# Editing a nanobody against an NlpC/P60 protein

Our starting design is a nanobody modelled against an NlpC/P60 family protein from Oceanithermus sp.

Target, possibly a single domain: LTPEAFFARALAPLGRPYGWGGLTPEGPGLDCSRFVQDVFKVFGYRLPRDASAQCAATRAAIAFDAGEPHEARARKLAELDAGPALLCMPGHVMLYLGSVDGDHHAVHAFWAYKRQENGGEVTVPVRRVVVTSLDLGRGTDAGSLLERLTSVNLL

Starting nanobody: QVQLQESGGGLEQAGDSLRLSCAASGLTYSSGMMGWFRQAPGKEREFVAYILSGFGITYYTNSVKGRFTISRDNAKNTVYLQMNSLKPEDTAVYYCARADVMILSDEEEDFDYWGQGTQVTVSS

Structure prediction before any mutation:
Amino acid sequence: LTPEAFFARALAPLGRPYGWGGLTPEGPGLDCSRFVQDVFKVFGYRLPRDASAQCAATRAAIAFDAGEPHEARARKLAELDAGPALLCMPGHVMLYLGSVDGDHHAVHAFWAYKRQENGGEVTVPVRRVVVTSLDLGRGTDAGSLLERLTSVNLL
Amino acid sequence: QVQLQESGGGLEQAGDSLRLSCAASGLTYSSGMMGWFRQAPGKEREFVAYILSGFGITYYTNSVKGRFTISRDNAKNTVYLQMNSLKPEDTAVYYCARADVMILSDEEEDFDYWGQGTQVTVSS
């Protein structure tokens, strides 16, 4: 498993529809944990179906306290010296892509996020496999993706 | 608020080159998908090119491949469209667009923010 092979496989399904439980009205789709499962299956890993089970079955290399501020989390993540990693949070799992131009990134099958717009927060649907900065959502009630992590796990 | 400002449009002759710029301000995150669309008189707005920041992934509509190059300067939050070998068919208002999430999409509904546009006119 090389970084190039992982990167290529993880990005291949970009734009594919999100499906709760792996289904859409038009047929099979990807939810967050099915996406992760499918990527690592190619490399011989047999991860559990559910996001929480995937995170329980992999090694937490970084654990975050709930109140840990964004910058402290970013510093811990920047020190990670390892291969492919899962980004774990309640109800969601993502694949870490590393730091690009000083920003940490993930690829994931993603339902929606919140952003500040014209006097309030709005929910922005995604419903597809996307790449996001872990800064996404910063300044909102939910916090950034980075602020929502419970752990970073290695296979 | 995110604002996109295009510049660099003008009047050119066929075969000439022109570089468009799009400066982004109000960004919470520098990463994202940046693209160019264009609208010729009496036509629907159509996709030209996009770039996914930091990943070296670019994509072009077929009519501009080999002639146009999209590029980015992260330090200035600026995206460029270098247009070489201009044709009269390239005459349009060119719009810069941005999406906060990165997908491989040429659909305008997948972009969240839009500039006001800059006119490019190419005479024969």

Numbering runs sequentially along each chain, without an antibody scheme. Every structure and outcome here is a computer prediction, unconfirmed by experiment.

The binder's CDR3 lies along a target strand, pairing backbones with Val131, while its aspartates form salt bridges with target Arg115 and Arg128. CDR1 and CDR2 meet the surface around target His105. Each step edits the baseline, our best design so far.

## 1. Y29H and M102I

In CDR1, Tyr29 rests on target Asp135 and Leu136. In CDR3, Met102 makes the backbone pairing with target Val131.

Predicted affinity is essentially unchanged, so we keep the baseline. Histidine retains both contacts and adds target Ser133, while isoleucine preserves the pairing, which needs no particular side chain.

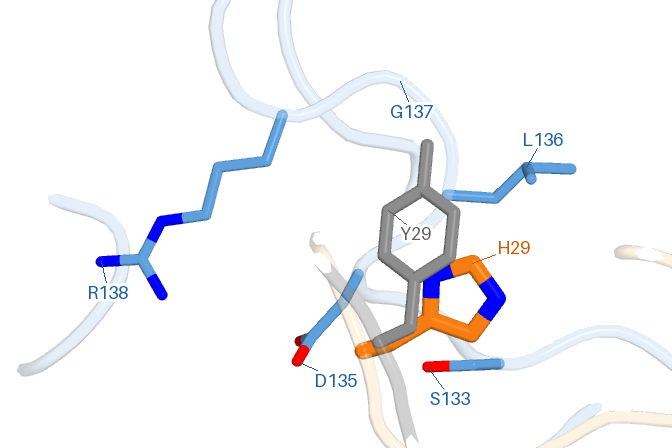
Y29H near target Ser133, Asp135 and Leu136, with the old side chain gray, the new one orange and target residues blue. Dashes in these pictures mark polar contacts in a single prediction; the text follows the consensus of the predictions, so the two can differ.

## 2. S31N and D100V

CDR1's Ser31 hydrogen-bonds to target Asp103 and His105, and CDR3's Asp100 pairs with target Arg115.

The combination is computed to be unfavorable. Asparagine bonds to the target's Val100 backbone instead, and valine lies against target Tyr113. Arg115 loses its salt bridges to both Asp100 and binder Asp112, a plausible cost.

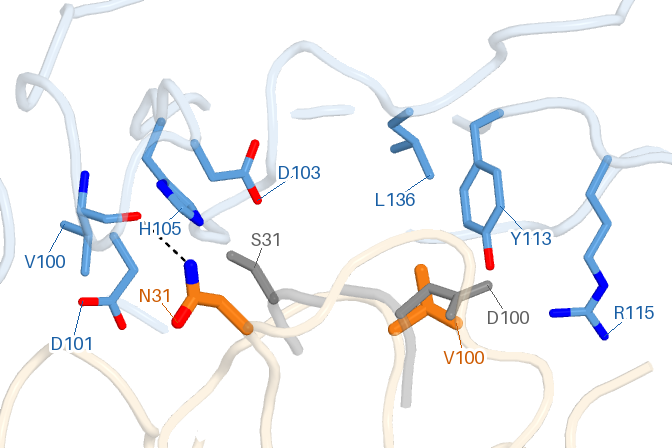
S31N and D100V with target Val100, His105, Tyr113 and Arg115.

## 3. S53Y and Y113W

Ser53 in CDR2 has no lasting target contact, and the binder's Tyr113 in CDR3 only grazes target Arg115.

Predicted affinity increases, and both edits enter the baseline. Tyr53 lies against target His105 and hydrogen-bonds to Asp103, while Trp113 covers target Arg115 and Glu117. Both larger side chains probably fill unused space, though we cannot divide the credit.

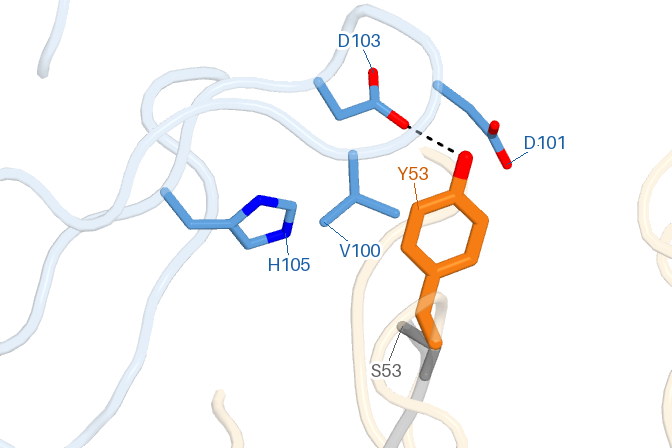
S53Y with target Val100, Asp101, Asp103 and His105.

## 4. F55H and D112N

CDR2's Phe55 sits on target Val100, His105 and Val131. CDR3's Asp112 forms a salt bridge with target Arg115.

Here predicted affinity decreases. The more polar histidine finds no stable contact, and neutral asparagine cannot form the salt bridge. Either loss could be responsible.

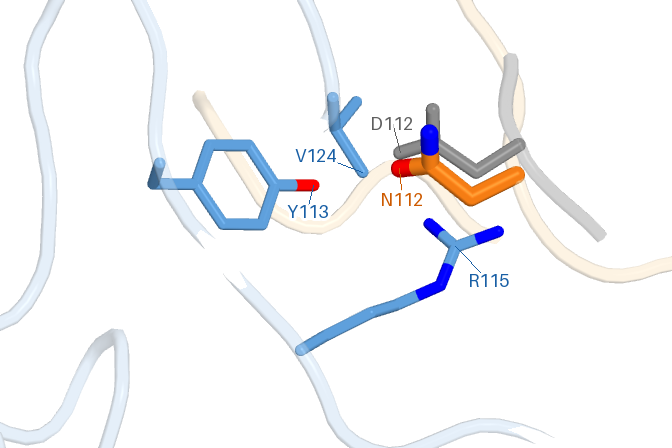
D112N with target Tyr113, Arg115 and Val124.

## 5. L104Y

Leu104 in CDR3 touches target Leu14.

This edit is computed to be favorable, and we carry it forward. Tyrosine keeps that contact, reaches target Leu11 and hydrogen-bonds to its backbone. A ring tipped with a hydroxyl seems to suit a site offering both nonpolar side chains and an accessible backbone.

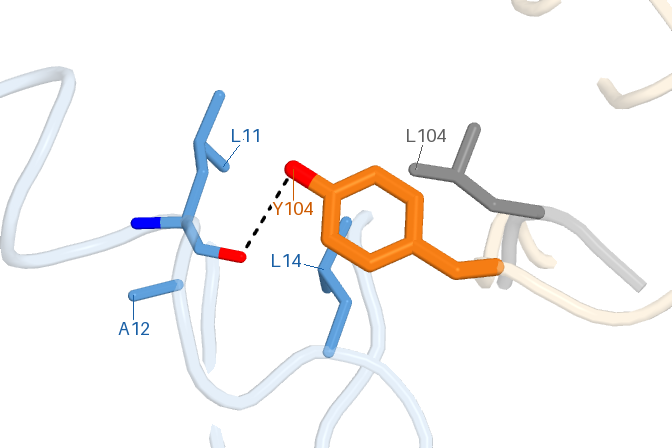
L104Y with target Leu11, Ala12 and Leu14.

## 6. G54R and W113Y

Gly54 in CDR2 brushes target Val100, while Trp113 covers target Arg115 and Glu117.

Predicted affinity decreases sharply. Arginine bonds to the backbone of target Leu97 and Gly98, but binder Tyr53 loses its bond to target Asp103, and the restored tyrosine hardly reaches Arg115. Crowding in CDR2 and the smaller ring may both contribute.

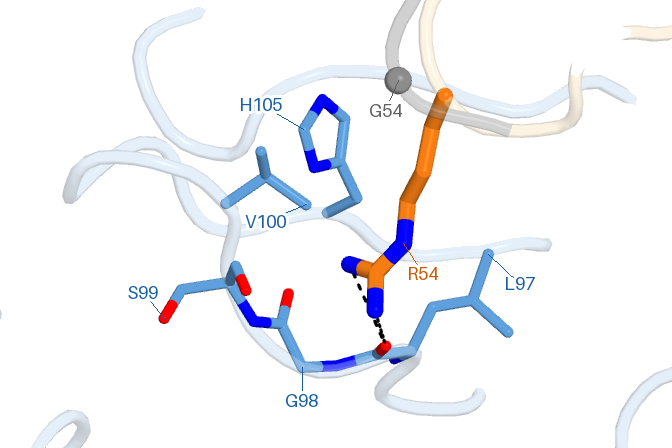
G54R with target Leu97, Gly98 and Val100.

## 7. Y29H and V101I

Tyr29 rests on target Asp135 and Leu136, and CDR3's Val101 on target Val130 and Thr132.

The pair is computed to be neutral, and the baseline stands. Histidine trades Leu136 for target Ser133, and isoleucine extends to target Val126. Both positions appear to tolerate a similar side chain.

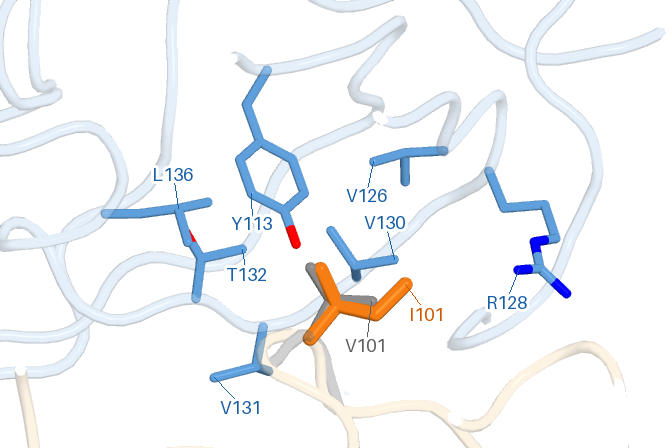
V101I with target Val126, Val130 and Thr132.

## 8. Y104D and D112N

Tyr104 holds target Leu11 and Leu14, while Asp112 pairs with target Arg115.

The result is a decrease in predicted affinity. Short, charged aspartate scarcely meets the leucine patch, and asparagine again forfeits the salt bridge. Both losses are plausible causes.

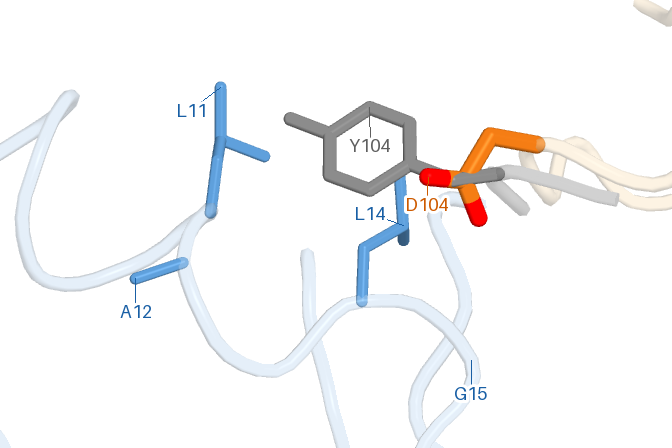
Y104D with target Leu11, Leu14 and Gly15.

## 9. S31A

Ser31 sits against target His105 and hydrogen-bonds to it.

Removing its hydroxyl is computed to be unfavorable. Alanine still touches His105 but cannot make the bond, and binder Phe55 also loses contact with that histidine. This single edit suggests that the hydroxyl matters.

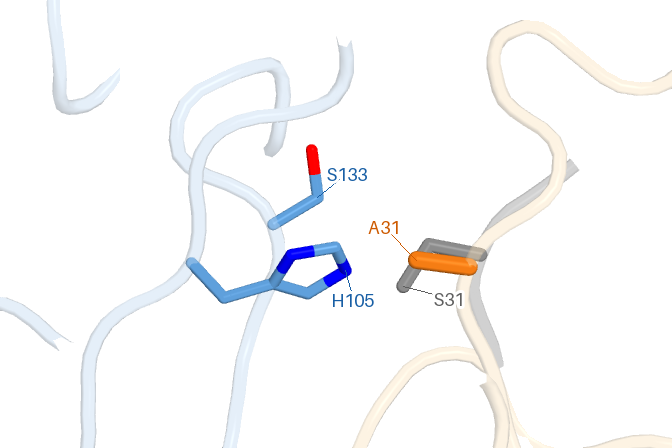
S31A with target His105 and Ser133.

## 10. Y29I and S31L

Both edits fall in CDR1, where Tyr29 meets target Asp135 and Leu136, and Ser31 bonds to target His105.

We see a large decrease in predicted affinity. Isoleucine makes no lasting contact, and leucine shifts to target Asp103, Ser133 and Asp135, polar company for a greasy side chain. Binder Tyr53 and Tyr104 also lose hydrogen bonds, suggesting a wider disturbance.

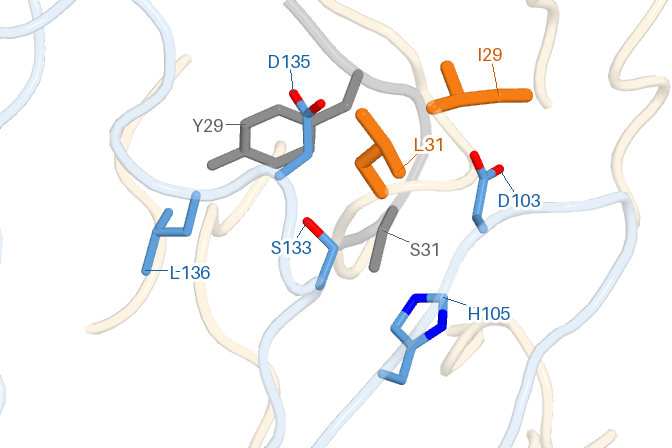
Y29I and S31L with target Asp103, His105, Ser133, Asp135 and Leu136.

## 11. S31L

Now leucine alone replaces Ser31, the partner of target His105.

Predicted affinity decreases, though less than with the pair. Leucine finds no stable contact, and binder Tyr53 again loses its bond to target Asp103. The comparison suggests that removing the ring at position 29 carries its own cost.

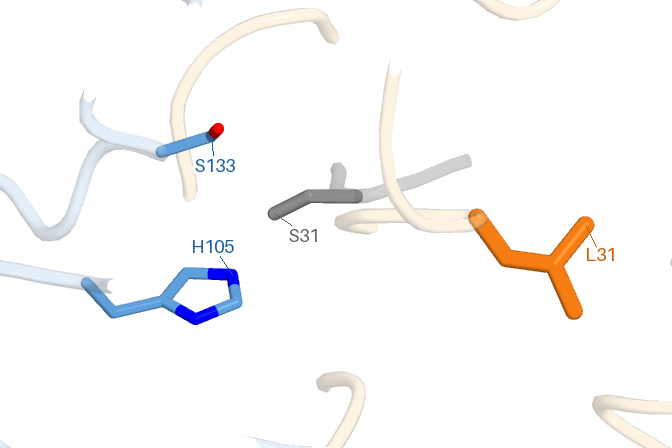
S31L with target His105 and Ser133.

## 12. G54E and I103L

Gly54 skims target Val100, and CDR3's Ile103 touches target Gly15 and Val130.

Together the edits are computed to be unfavorable. Glutamate settles on target Val100 and His105 as binder Tyr53 loses both, and it brings negative charge near target Asp101 and Asp103. Leucine keeps only Gly15. Repulsion and crowding are likely, though neither edit is isolated.

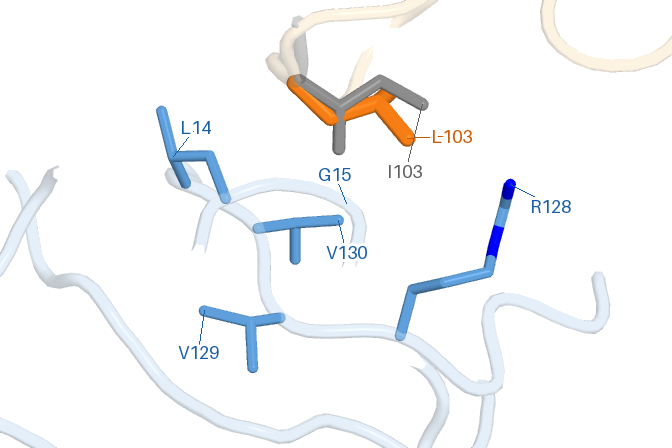
I103L with target Leu14, Gly15 and Val130.

## 13. Y104W

Tyr104 contacts target Leu11 and Leu14, bonding to the Leu11 backbone.

With tryptophan, predicted affinity decreases. The larger ring keeps only Leu14 and loses the hydrogen bond, so tyrosine's advantage probably lies in its shape and hydroxyl more than its bulk.

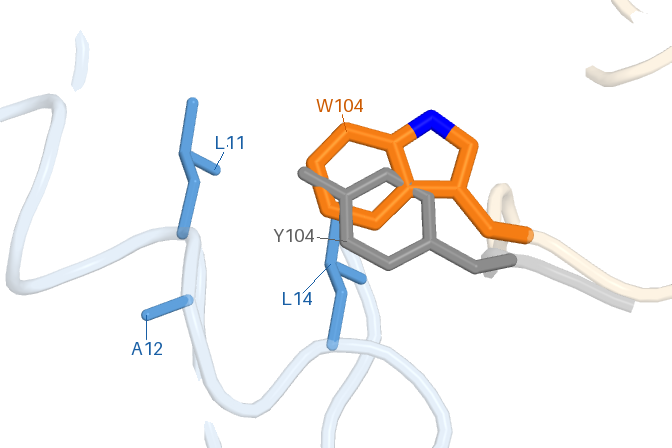
Y104W with target Leu11, Ala12 and Leu14.

## 14. Y53H

Tyr53 lies on target Val100 and His105 and hydrogen-bonds to Asp103.

Predicted affinity holds about level, and tyrosine stays. Histidine only skims these residues, so the contacts do not explain the tie. Tyrosine's interactions here may be less important than they look.

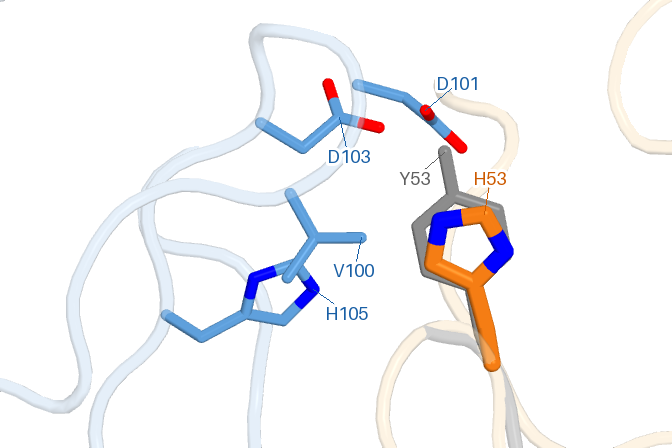
Y53H with target Val100, Asp101, Asp103 and His105.

## 15. G54R and Y104L

Gly54 lies just beside target Val100, and Tyr104 engages target Leu11 and Leu14.

This pair is computed to be strongly unfavorable. Leucine gives up Leu11, undoing an earlier gain. Arginine bonds to the target's Leu97 backbone, but binder Tyr53 and Phe55 each lose a contact, again hinting that CDR2 accommodates bulk at 54 poorly.

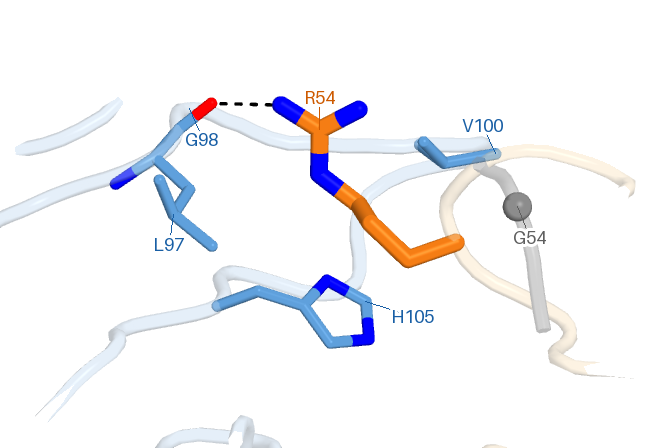
G54R with target Leu97, Gly98 and Val100.

## 16. Y29F and I103L

Tyr29 rests on target Asp135 and Leu136, and Ile103 on target Gly15 and Val130.

Predicted affinity increases, making this the new baseline. Phenylalanine keeps both contacts and adds target Ser133, while leucine trades Val130 for target Arg128. Binder Tyr53 and framework Asn74 gain hydrogen bonds to target Asp101. The fit may be subtly better overall, but neither edit earns the credit alone.

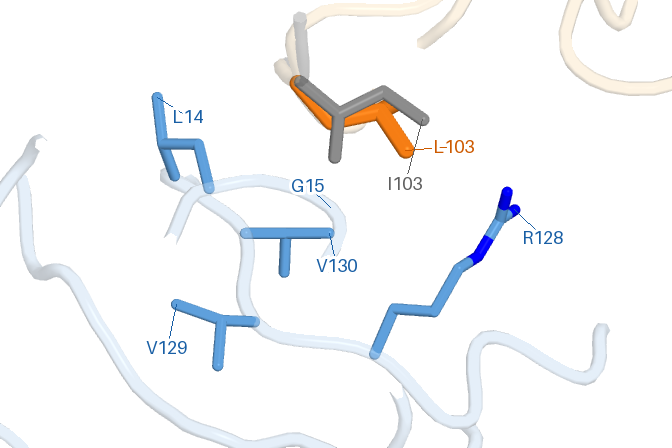
I103L with target Gly15, Arg128 and Val130.

## 17. M102A and Y104L

Met102 meets target Val131 through both backbone and side chain, while Tyr104 bonds to the target's Leu11 backbone and touches Leu14.

Predicted affinity decreases steeply. Alanine preserves the backbone pairing but loses the side-chain contact, and leucine cannot make the Leu11 bond. Binder Ser31 also loses its bond to target His105. These losses probably add up.

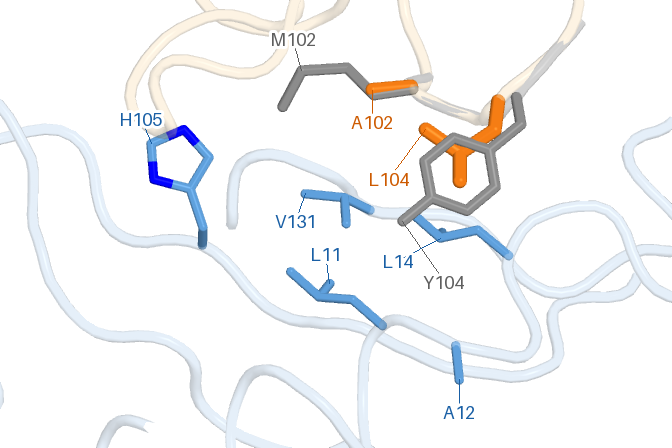
M102A and Y104L with target Leu11, Leu14 and Val131.

## 18. S31G and Y104L

Ser31 hydrogen-bonds to target His105, and Tyr104 to the target's Leu11 backbone.

Removing both hydroxyls is computed to be highly unfavorable. Glycine hardly reaches His105, and leucine touches only target Leu14. This fits the single edits at both positions, which point to the value of these bonds.

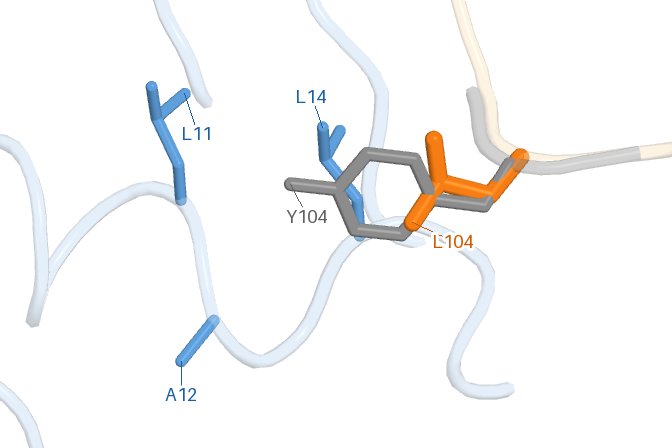
Y104L with target Leu11, Ala12 and Leu14.

## What this target wants

The best design comes from step 16 and carries Y29F, S53Y, I103L, L104Y and Y113W. Its interface is modelled with confidence, and its predicted affinity is far above that of the start.

Final nanobody: QVQLQESGGGLEQAGDSLRLSCAASGLTFSSGMMGWFRQAPGKEREFVAYILYGFGITYYTNSVKGRFTISRDNAKNTVYLQMNSLKPEDTAVYYCARADVMLYSDEEEDFDWWGQGTQVTVSS

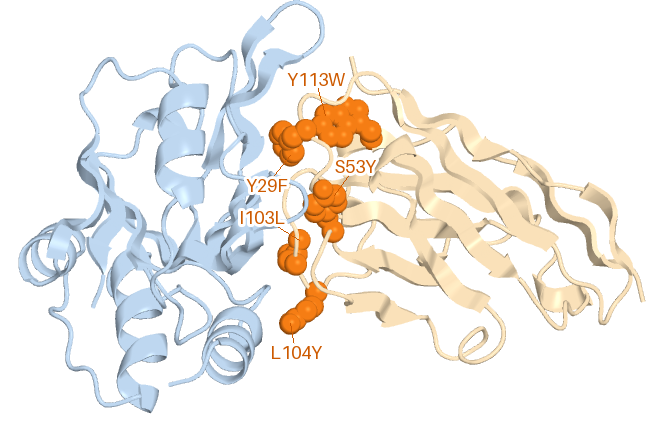
The final complex, with the target pale blue, the binder pale orange and the changed side chains as orange spheres.

The predictions favor two precisely placed binder hydroxyls, each supported by single edits: Ser31 for target His105, and Tyr104 for the target's Leu11 backbone.

Around these, they favor rings at binder positions 29, 53, 55 and 113, with histidine tolerated at 29 and 53. They also favor nonpolar side chains at 101 to 103, along the target's Val131 strand, and aspartates at 100 and 112, facing target Arg115. This evidence comes mostly from paired edits and is less certain. Binder Asp110 pairs with target Arg128 but is never varied.

The predictions argue against removing either hydroxyl or enlarging Ser31. More tentatively, they argue against neutralizing the aspartates, trimming Met102 to alanine or replacing Gly54 with a long, charged side chain, whose new contacts come with losses for its neighbors.